# Shaping a minibinder against an ATP synthase subunit

The binder covered a largely hydrophobic stretch of beta strands, bordered by loops and charged side chains. This surface belonged to the target, the ATP synthase F1 complex delta/epsilon subunit N-terminal domain-containing protein from Flaviflexus.

Target sequence: MKVAIVARSGEEWRGETDSVIVPAFDGELGILDDREPLLAVLRPGTVRVGSGAEEKTFDIPQGFVVVDSNVVTIVVDDSGDAYLNLEEFDD

Starting 64-residue minibinder: MNKKEYLEAFDLIMELADIALNHPGMSQKEGAKMMAKFLKAFEEGEEEFMKMLDKIKKEIAAKN

Folding the sequences together gives this model.
């Protein structure tokens, strides 16, 4: 599945993975390939992309997640008092 | 898309998400599919996004 993290500040991250874990209000929510359409609110926490040694993590303030057709888009509202902690460093 | 258009589109997307999450007549699947369309267009910044945004602005104004 394709994953995008987009922020109000204009920062973004994109990748492909087989799993994403997001911080939903009721706990962590796992997203796998071929999931049915989903719209959910996210609390401040950590987005985990991938698994094992290749797992990437992103600290987000708050936002929501949209899943449809193997595309996961995480929309982050970082305008208030938050920062997007980018795991994407130069390589 | 310039910075002003990006922020306006982002804020509209946030507003639409709030409506989709709280609207009693909209199912979770309907809301997710609607939001997926707007997010795809928003990220691409294409003419189709501007048309869709314009339609939504007119529909919201007409209802209120």
């Amino acid at each position: 599945m394709k994953v995008a993290i987009v922020a109000r500040s204009g920062e973004e991250w994109r990748g492909e993975t087989d799993s994403v874990i997001v911080p939903a209000f009721d706990g962590e929510l796992g997203i796998l390939d071929d999931r049915e359409p989903l719209l959910a609110v996210l609390r401040p926490g950590t987005v985990r992309v991938g698994s094992g040694a290749e797992e990437k993590t992103f600290d987000i303030p708050q936002g929501f997640v949209v899943v449809d057709s193997n595309v996961v888009t995480i929309v982050v509202d970082d305008s208030g008092d938050a920062y997007l902690n980018l795991e994407e460093f130069d390589d | 898309m310039n910075k002003k258009e990006y922020l306006e589109a982002f804020d509209l997307i946030m507003e639409l998400a709030d409506i989709a999450l709280n609207h009693p007549g909209m199912s979770q699947k309907e809301g997710a599919k609607m939001m997926a369309k707007f997010l795809k267009a928003f990220e691409e910044g294409e003419e189709e996004f501007m048309k869709m945004l314009d339609k939504i602005k007119k529909e919201i104004a007409a209802k209120n």

Nothing was tested at the bench: all structures and binding outcomes were computed. Each round applied swaps to the best design so far. Target residues are labelled as such below, and all others are the binder's.

## Round 1

Y6F, K29N and L39A spanned both contacting helices. Tyr6 had hydrogen-bonded to the backbone of target Ala7, Lys29 had paired with target Glu36, and binder Leu39 had rested on target Val66, Thr73 and Val75.

If these swaps went ahead, the starting design was predicted to remain by far the better binder. The variant could not be placed reliably on the target. Removing a hydroxyl, a charge and hydrophobic bulk together probably cost too many anchors.

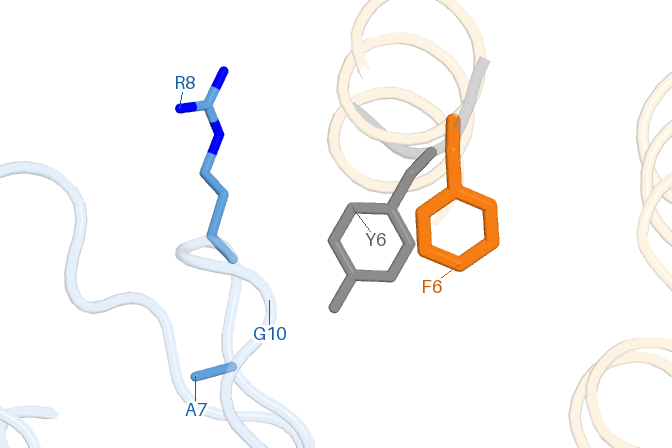
Y6F laid onto the earlier design's pose, with the old side chain gray, the new one orange, and target Ala7, Arg8 and Gly10 blue. These views use one predicted model apiece and draw its polar contacts as dashes; the text counts only contacts that most of the models share.

## Round 2

A32G and K33R altered helix 2, where Ala32 had lain against target Pro37, Leu38 and Leu39, and Lys33 against that same proline.

This form was predicted to grip about as tightly as the start and was set aside. Gly32 only grazed the target, while Arg33 kept the proline contact. Gln28 gained a backbone hydrogen bond with target Leu39, but binder Leu39 left target Val75, possibly cancelling the benefit.

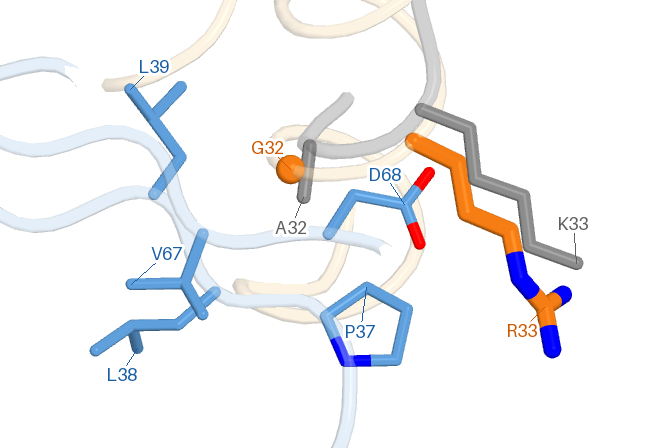
A32G and K33R beside target Pro37, Leu38 and Leu39.

## Round 3

A32L and M35Y enlarged two helix 2 residues. Ala32 had faced target Pro37 through Leu39, and Met35 had nestled among target Leu39, Phe64 and Val66.

Assessed computationally, the variant fell far short of the start. No dependable bound arrangement emerged. Leucine may have lacked room, or rigid, polar-tipped tyrosine may have fitted poorly where flexible methionine had sat.

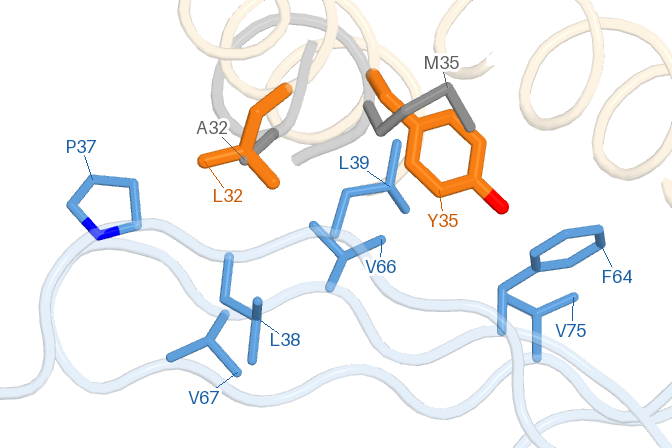
A32L and M35Y with target Pro37, Leu39, Phe64 and Val66.

## Round 4

G25N changed a loop glycine without lasting target contact, while A32G removed the methyl group facing target Pro37 through Leu39.

The prediction flagged little apparent change in affinity, so the start was kept. Asn25 stayed clear of the target. Gln28 again gained its backbone bond while binder Leu39 lost target Val75, suggesting the same trade as in round 2.

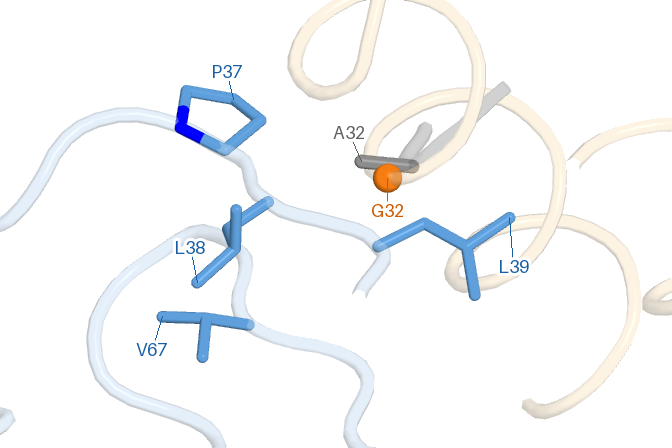
A32G near target Pro37, Leu38, Leu39 and Val67.

## Round 5

G25N and M26I both lay in the loop between the helices, where neither Gly25 nor Met26 had consistently touched the target.

With both in place, predicted binding rose, making this the best design so far. Neither new residue engaged the target, so contacts did not explain the gain. An effect on loop shape was one possibility.

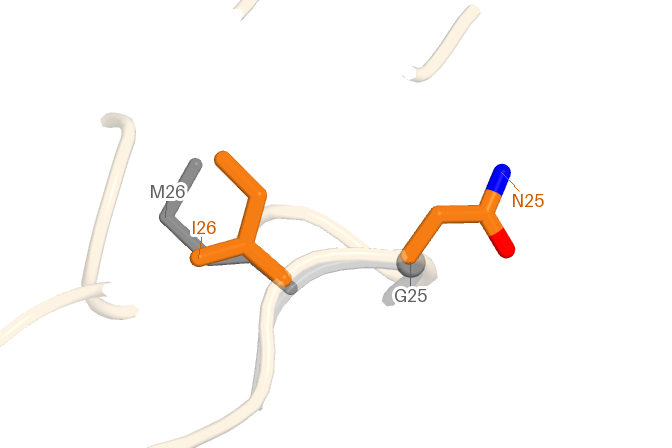
G25N and M26I, with no target residue near enough to draw.

## Round 6

F10W and E43H came next. Phe10, on helix 1, had pressed against target Ala7, Arg8, Val75 and Val76, and Glu43, on helix 2, had formed a salt bridge with target Arg14.

The variant showed a large loss in computed affinity. Trp10 additionally reached target Val6, but Asp11 lost its salt bridge to target Arg8, and His43 offered target Arg14 only a hydrogen bond. Extra ring surface apparently could not repay the missing charge pairs.

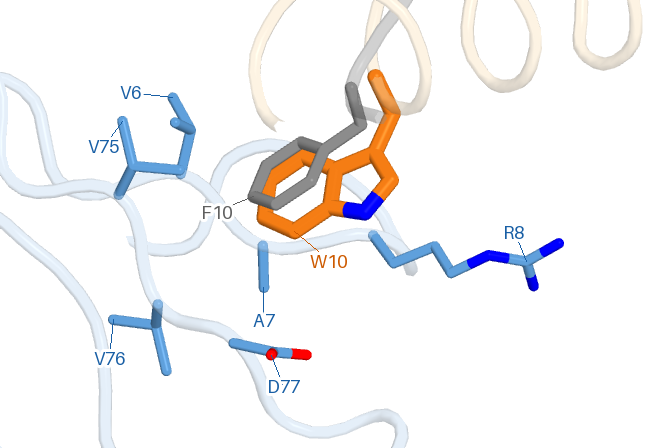
F10W among target Val6, Ala7, Arg8, Val75 and Val76.

## Round 7

K33R and F38L changed helix 2. Lys33 had leaned on target Pro37, whereas Phe38 had made no persistent target contact.

If adopted, the pair was predicted to outperform the best design so far, and it was carried forward. Arg33 still met the proline and Leu38 remained off the interface. These contacts left the improvement unexplained, although packing within the binder might have changed.

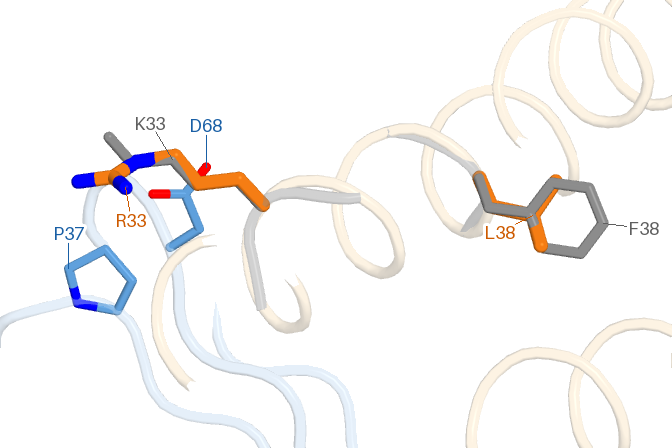
K33R and F38L with target Pro37 and Asp68.

## Round 8

Y6F and L21F sat at opposite ends of helix 1. Tyr6 had bonded to the backbone of target Ala7, and Leu21 had touched target Leu39.

This form was expected to grip less tightly. Phe21 spread onto target Ala40 and Val41 as well. Phe6 still lay against target Arg8 and Gly10 but had no hydroxyl for the hydrogen bond, a plausible cost that could not be separated from the second swap.

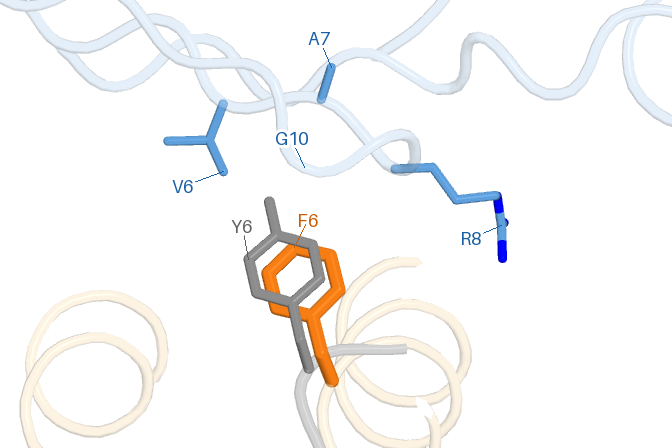
Y6F beside target Ala7, Arg8 and Gly10.

## Round 9

F10A and A17L redistributed bulk along helix 1. Phe10 had spanned target Ala7, Arg8, Val75 and Val76, while Ala17 had met target Phe64.

On assessment, modelled binding fell far below that of the best design so far. Ala10 retained only target Arg8, and Leu17 added target Leu39. Losing the ring probably left a hydrophobic hollow unfilled, and the leucine may also have crowded its site.

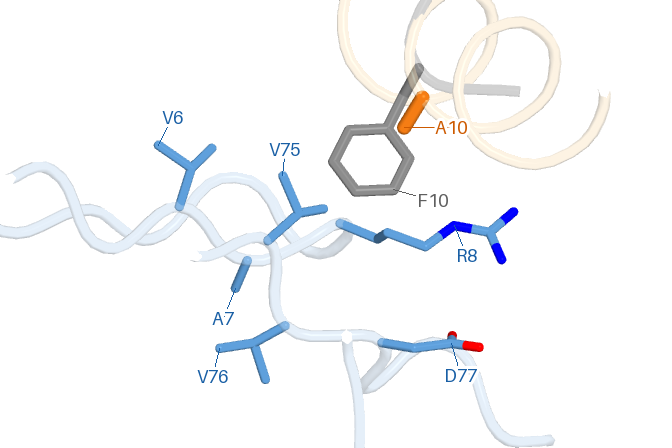
F10A facing target Ala7, Arg8, Val75 and Val76.

## Round 10

D11E lengthened the acid paired with target Arg8. L39F replaced the binder leucine lying on target Val66, Thr73 and Val75.

The prediction flagged an affinity loss. Glu11 preserved the salt bridge, and Phe39 reached target Phe64 while Ile13 lost touch with it. The larger ring may have disturbed neighbouring packing more than it added.

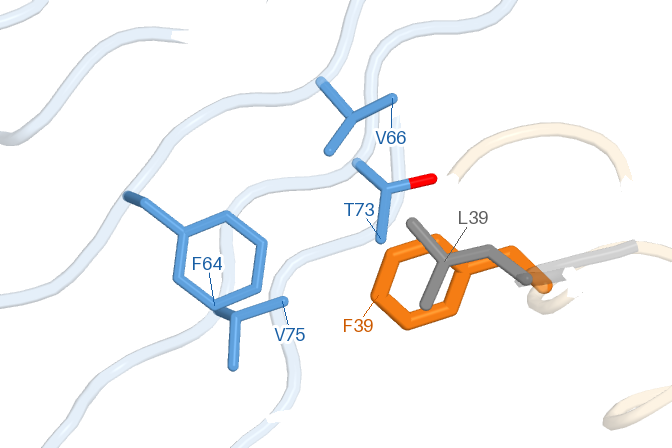
L39F against target Phe64, Val66, Thr73 and Val75.

## Round 11

F10Y and L39R put polar groups on two binder positions whose hydrophobic side chains had shared target Val75.

Against the target, this variant suffered a large predicted drop in affinity. Tyr10 hydrogen-bonded to the backbone of target Val76, and Arg39 to target Thr73. However, Arg39 gave up the valine contacts and approached the positive target Arg14. Repulsion and lost packing likely outweighed the new bonds.

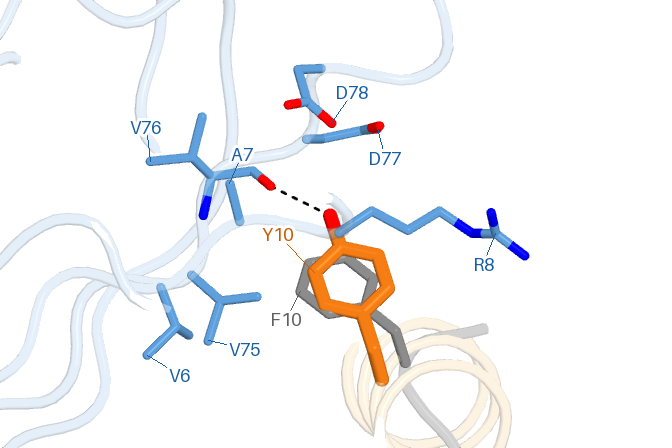
F10Y near target Ala7, Arg8, Val75 and Val76.

## Round 12

A17G, A32G and E43D each trimmed a side chain. Ala17 had touched target Phe64, Ala32 had met target Pro37 through Leu39, and Glu43 had paired with target Arg14.

With the three in place, predicted binding rose, and this became the best design so far. Both glycines merely brushed the target, and Asp43 held the salt bridge. Along helix 1, Phe10 exchanged target Val76 for target Val6, Ile13 moved from target Phe64 to target Val75, and Met14 reached target Asp77. Less bulk perhaps let the helices settle more snugly, though no single swap could be credited.

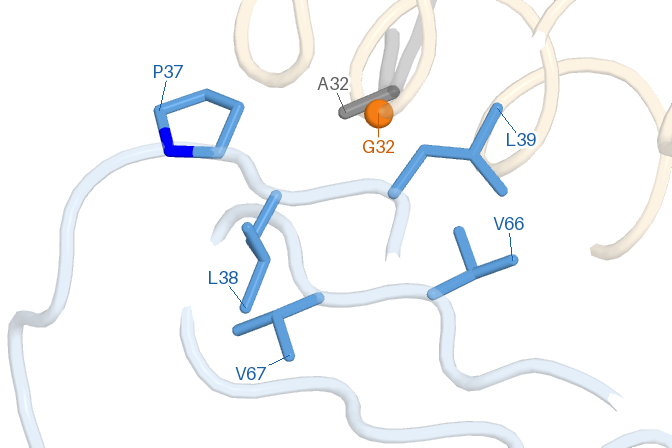
A32G over target Pro37, Leu38, Leu39, Val66 and Val67.

## Round 13

L7D placed an acid where Leu7 had rested on target Arg8. G32A restored a methyl where Gly32 had skimmed the surface.

If these swaps were accepted, the best design so far was expected to remain the stronger binder. Asp7 scarcely reached the arginine and formed no salt bridge. Ala32 regained its earlier contacts, and Phe10 and Ile13 returned to their former partners, suggesting that the seating from round 12 had been undone.

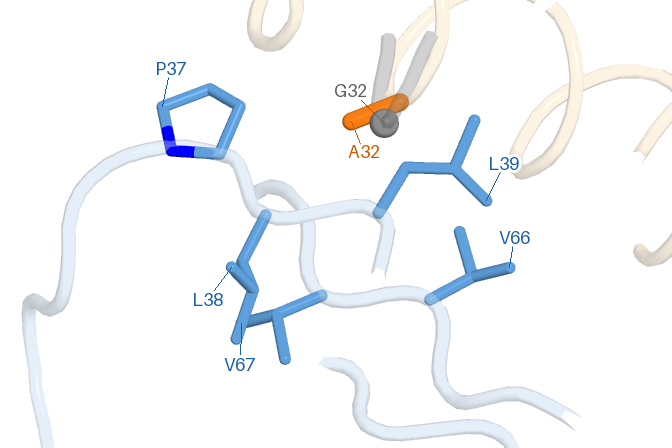
G32A beside target Pro37, Leu38 and Leu39.

## Round 14

I13K and R33K introduced lysines where Ile13 had contacted target Val75 and Arg33 had contacted target Pro37.

The resulting form was predicted to hold the target far less tightly. Lys33 kept the proline contact, but Lys13 hardly engaged target Val6, Phe64 or Val75. An unpaired charge beside these oily residues was the likelier problem, since earlier designs had accommodated Lys33.

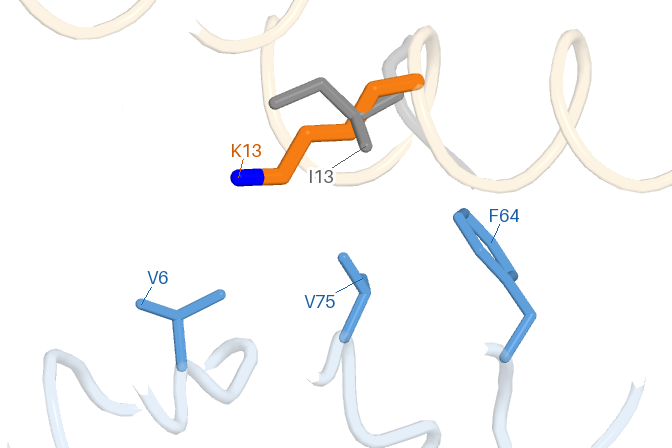
I13K with target Val6, Phe64 and Val75.

## Round 15

Y6R replaced the tyrosine that had bonded to target Ala7 and lain along target Arg8 and Gly10. D43E lengthened the partner of target Arg14.

Once assessed, the variant was predicted to perform much like the best design so far, and it was not kept. Arg6 preserved the hydrogen bond and added a salt bridge to target Glu12, while Glu43 maintained its own. The extra pair may have added little because water competes for charges at an interface's edge.

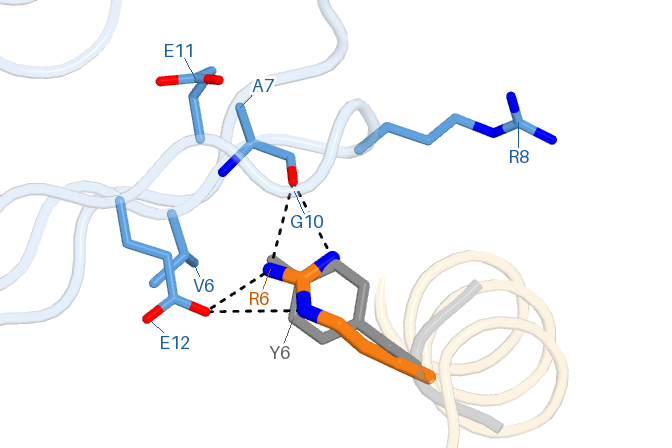
Y6R near target Ala7, Gly10 and Glu12.

## Round 16

D11E, G31T and G32Y all added size. Asp11 had paired with target Arg8, and both glycines had passed lightly over target Leu39.

The calculation flagged a large affinity loss. Glu11 kept its salt bridge and Thr31 made little contact. Tyr32 lay on target Pro37 through Leu39, but Leu21 lost target Ala40 and Val41, and Ile13 lost target Val75. The added bulk on helix 2 probably propped the binder away.

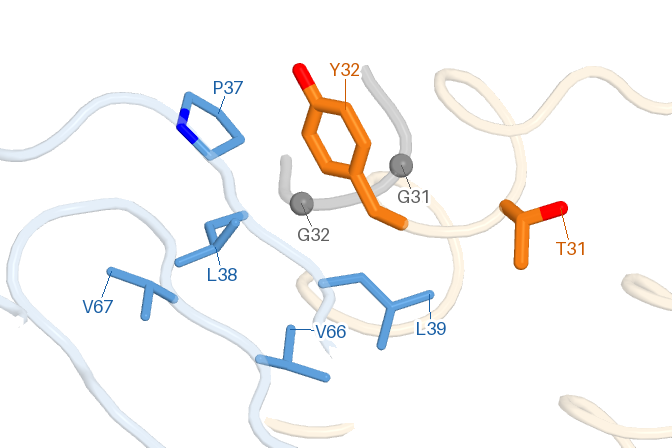
G32Y and G31T beside target Pro37, Leu38 and Leu39.

## Round 17

G32A and D43E restored two starting residues. Gly32 had only grazed the target, and Asp43 had paired with target Arg14.

With both restored, computed binding fell. Glu43 retained the salt bridge and Ala32 met target Pro37 through Leu39, but Gln28 lost its backbone bond to target Leu39. Because D43E had appeared in a neutral variant in round 15, the methyl was the likelier cause, perhaps holding the backbones apart.

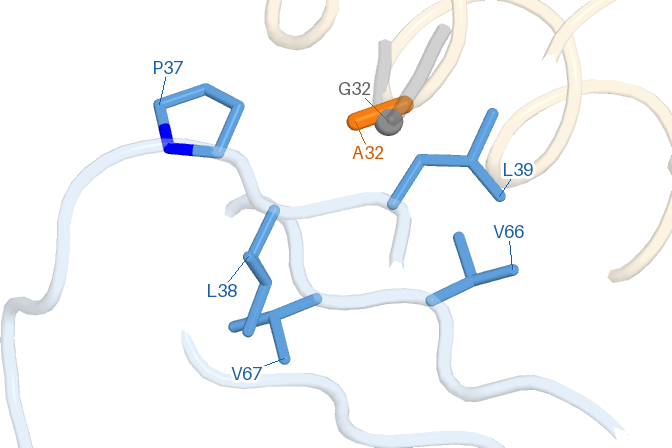
G32A with target Pro37, Leu38, Leu39, Val66 and Val67.

## Round 18

I13V, A20L and L21Y reshaped helix 1. Ile13 had touched target Val75, Ala20 had just reached target Leu39, and Leu21 had covered target Leu39, Ala40, Val41 and Phe64.

The variant registered a loss in predicted affinity. Val13 kept its partner and Leu20 gained no real contact, while Tyr21 missed target Phe64. A flat ring may have matched that patch less well than branched leucine.

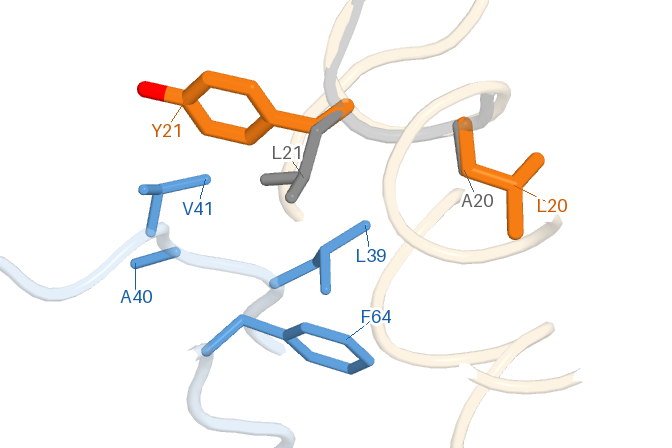
L21Y and A20L near target Leu39, Ala40, Val41 and Phe64.

## Round 19

Y6V, L21V and M35F involved both helices. Tyr6 had bonded to target Ala7, while Leu21 and Met35 had shared target Leu39 and Phe64.

If the trio went ahead, the best design so far was predicted to stay far superior. Val21 lost target Ala40, Phe35 lost target Phe64, and Asp43 lost its salt bridge. Val6 made no lasting contact, probably being too short. The damage may have accumulated across these sites.

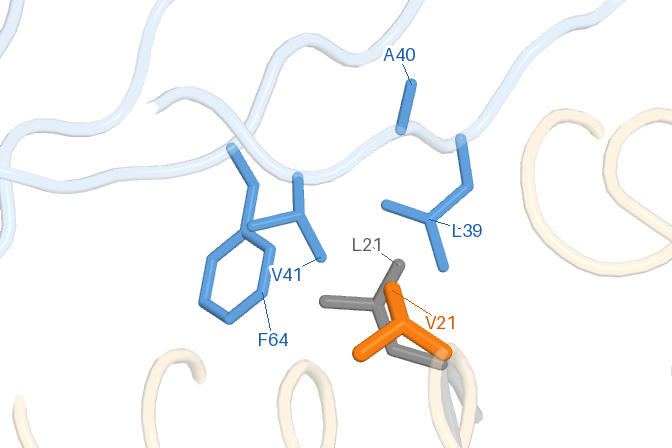
L21V facing target Leu39, Ala40, Val41 and Phe64.

## The resulting design

The overall best was the round 12 design, carrying A17G, G25N, M26I, A32G, K33R, F38L and E43D. It was predicted to bind far better than the start, with a confidently modelled interface.

Final sequence: MNKKEYLEAFDLIMELGDIALNHPNISQKEGGRMMAKLLKAFDEGEEEFMKMLDKIKKEIAAKN

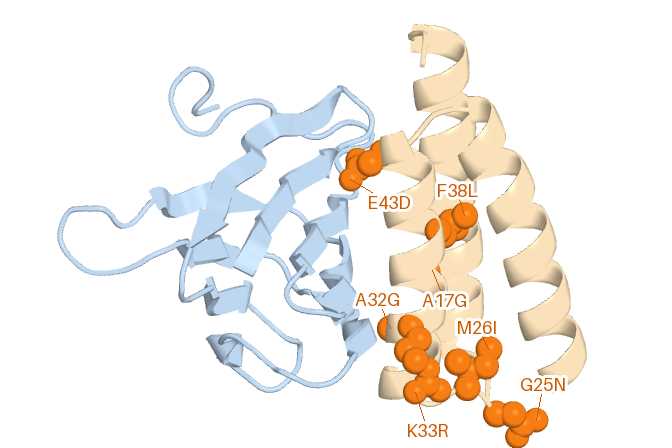
The final complex, with the target pale blue, the binder pale orange and side chains differing from the start as orange spheres.

## What this target wanted

The predictions favored a hydrophobic centre, with binder Phe10, Ile13, Met14, Leu21, Met35 and Leu39 covering the patch around target Leu39, Phe64, Val66 and Val75. Phenylalanine suited position 10, and aliphatic or methionine side chains suited the rest. Variants with charges at 13 or 39, or rings at 21, 35 or 39, fared worse, although always alongside other swaps.

Around that centre, the favored design placed acids at 11 and 43 opposite target Arg8 and Arg14, and Lys29 opposite target Glu36. Position 6 did best with a long hydrogen-bond donor, tyrosine or arginine, reaching the backbone of target Ala7.

The predictions also favored very small residues at 17 and 32. Gly32 accompanied a backbone bond from Gln28 to target Leu39, but appeared helpful only in designs that also carried Gly17. Bulk at these positions was best avoided, even when it brought new contacts.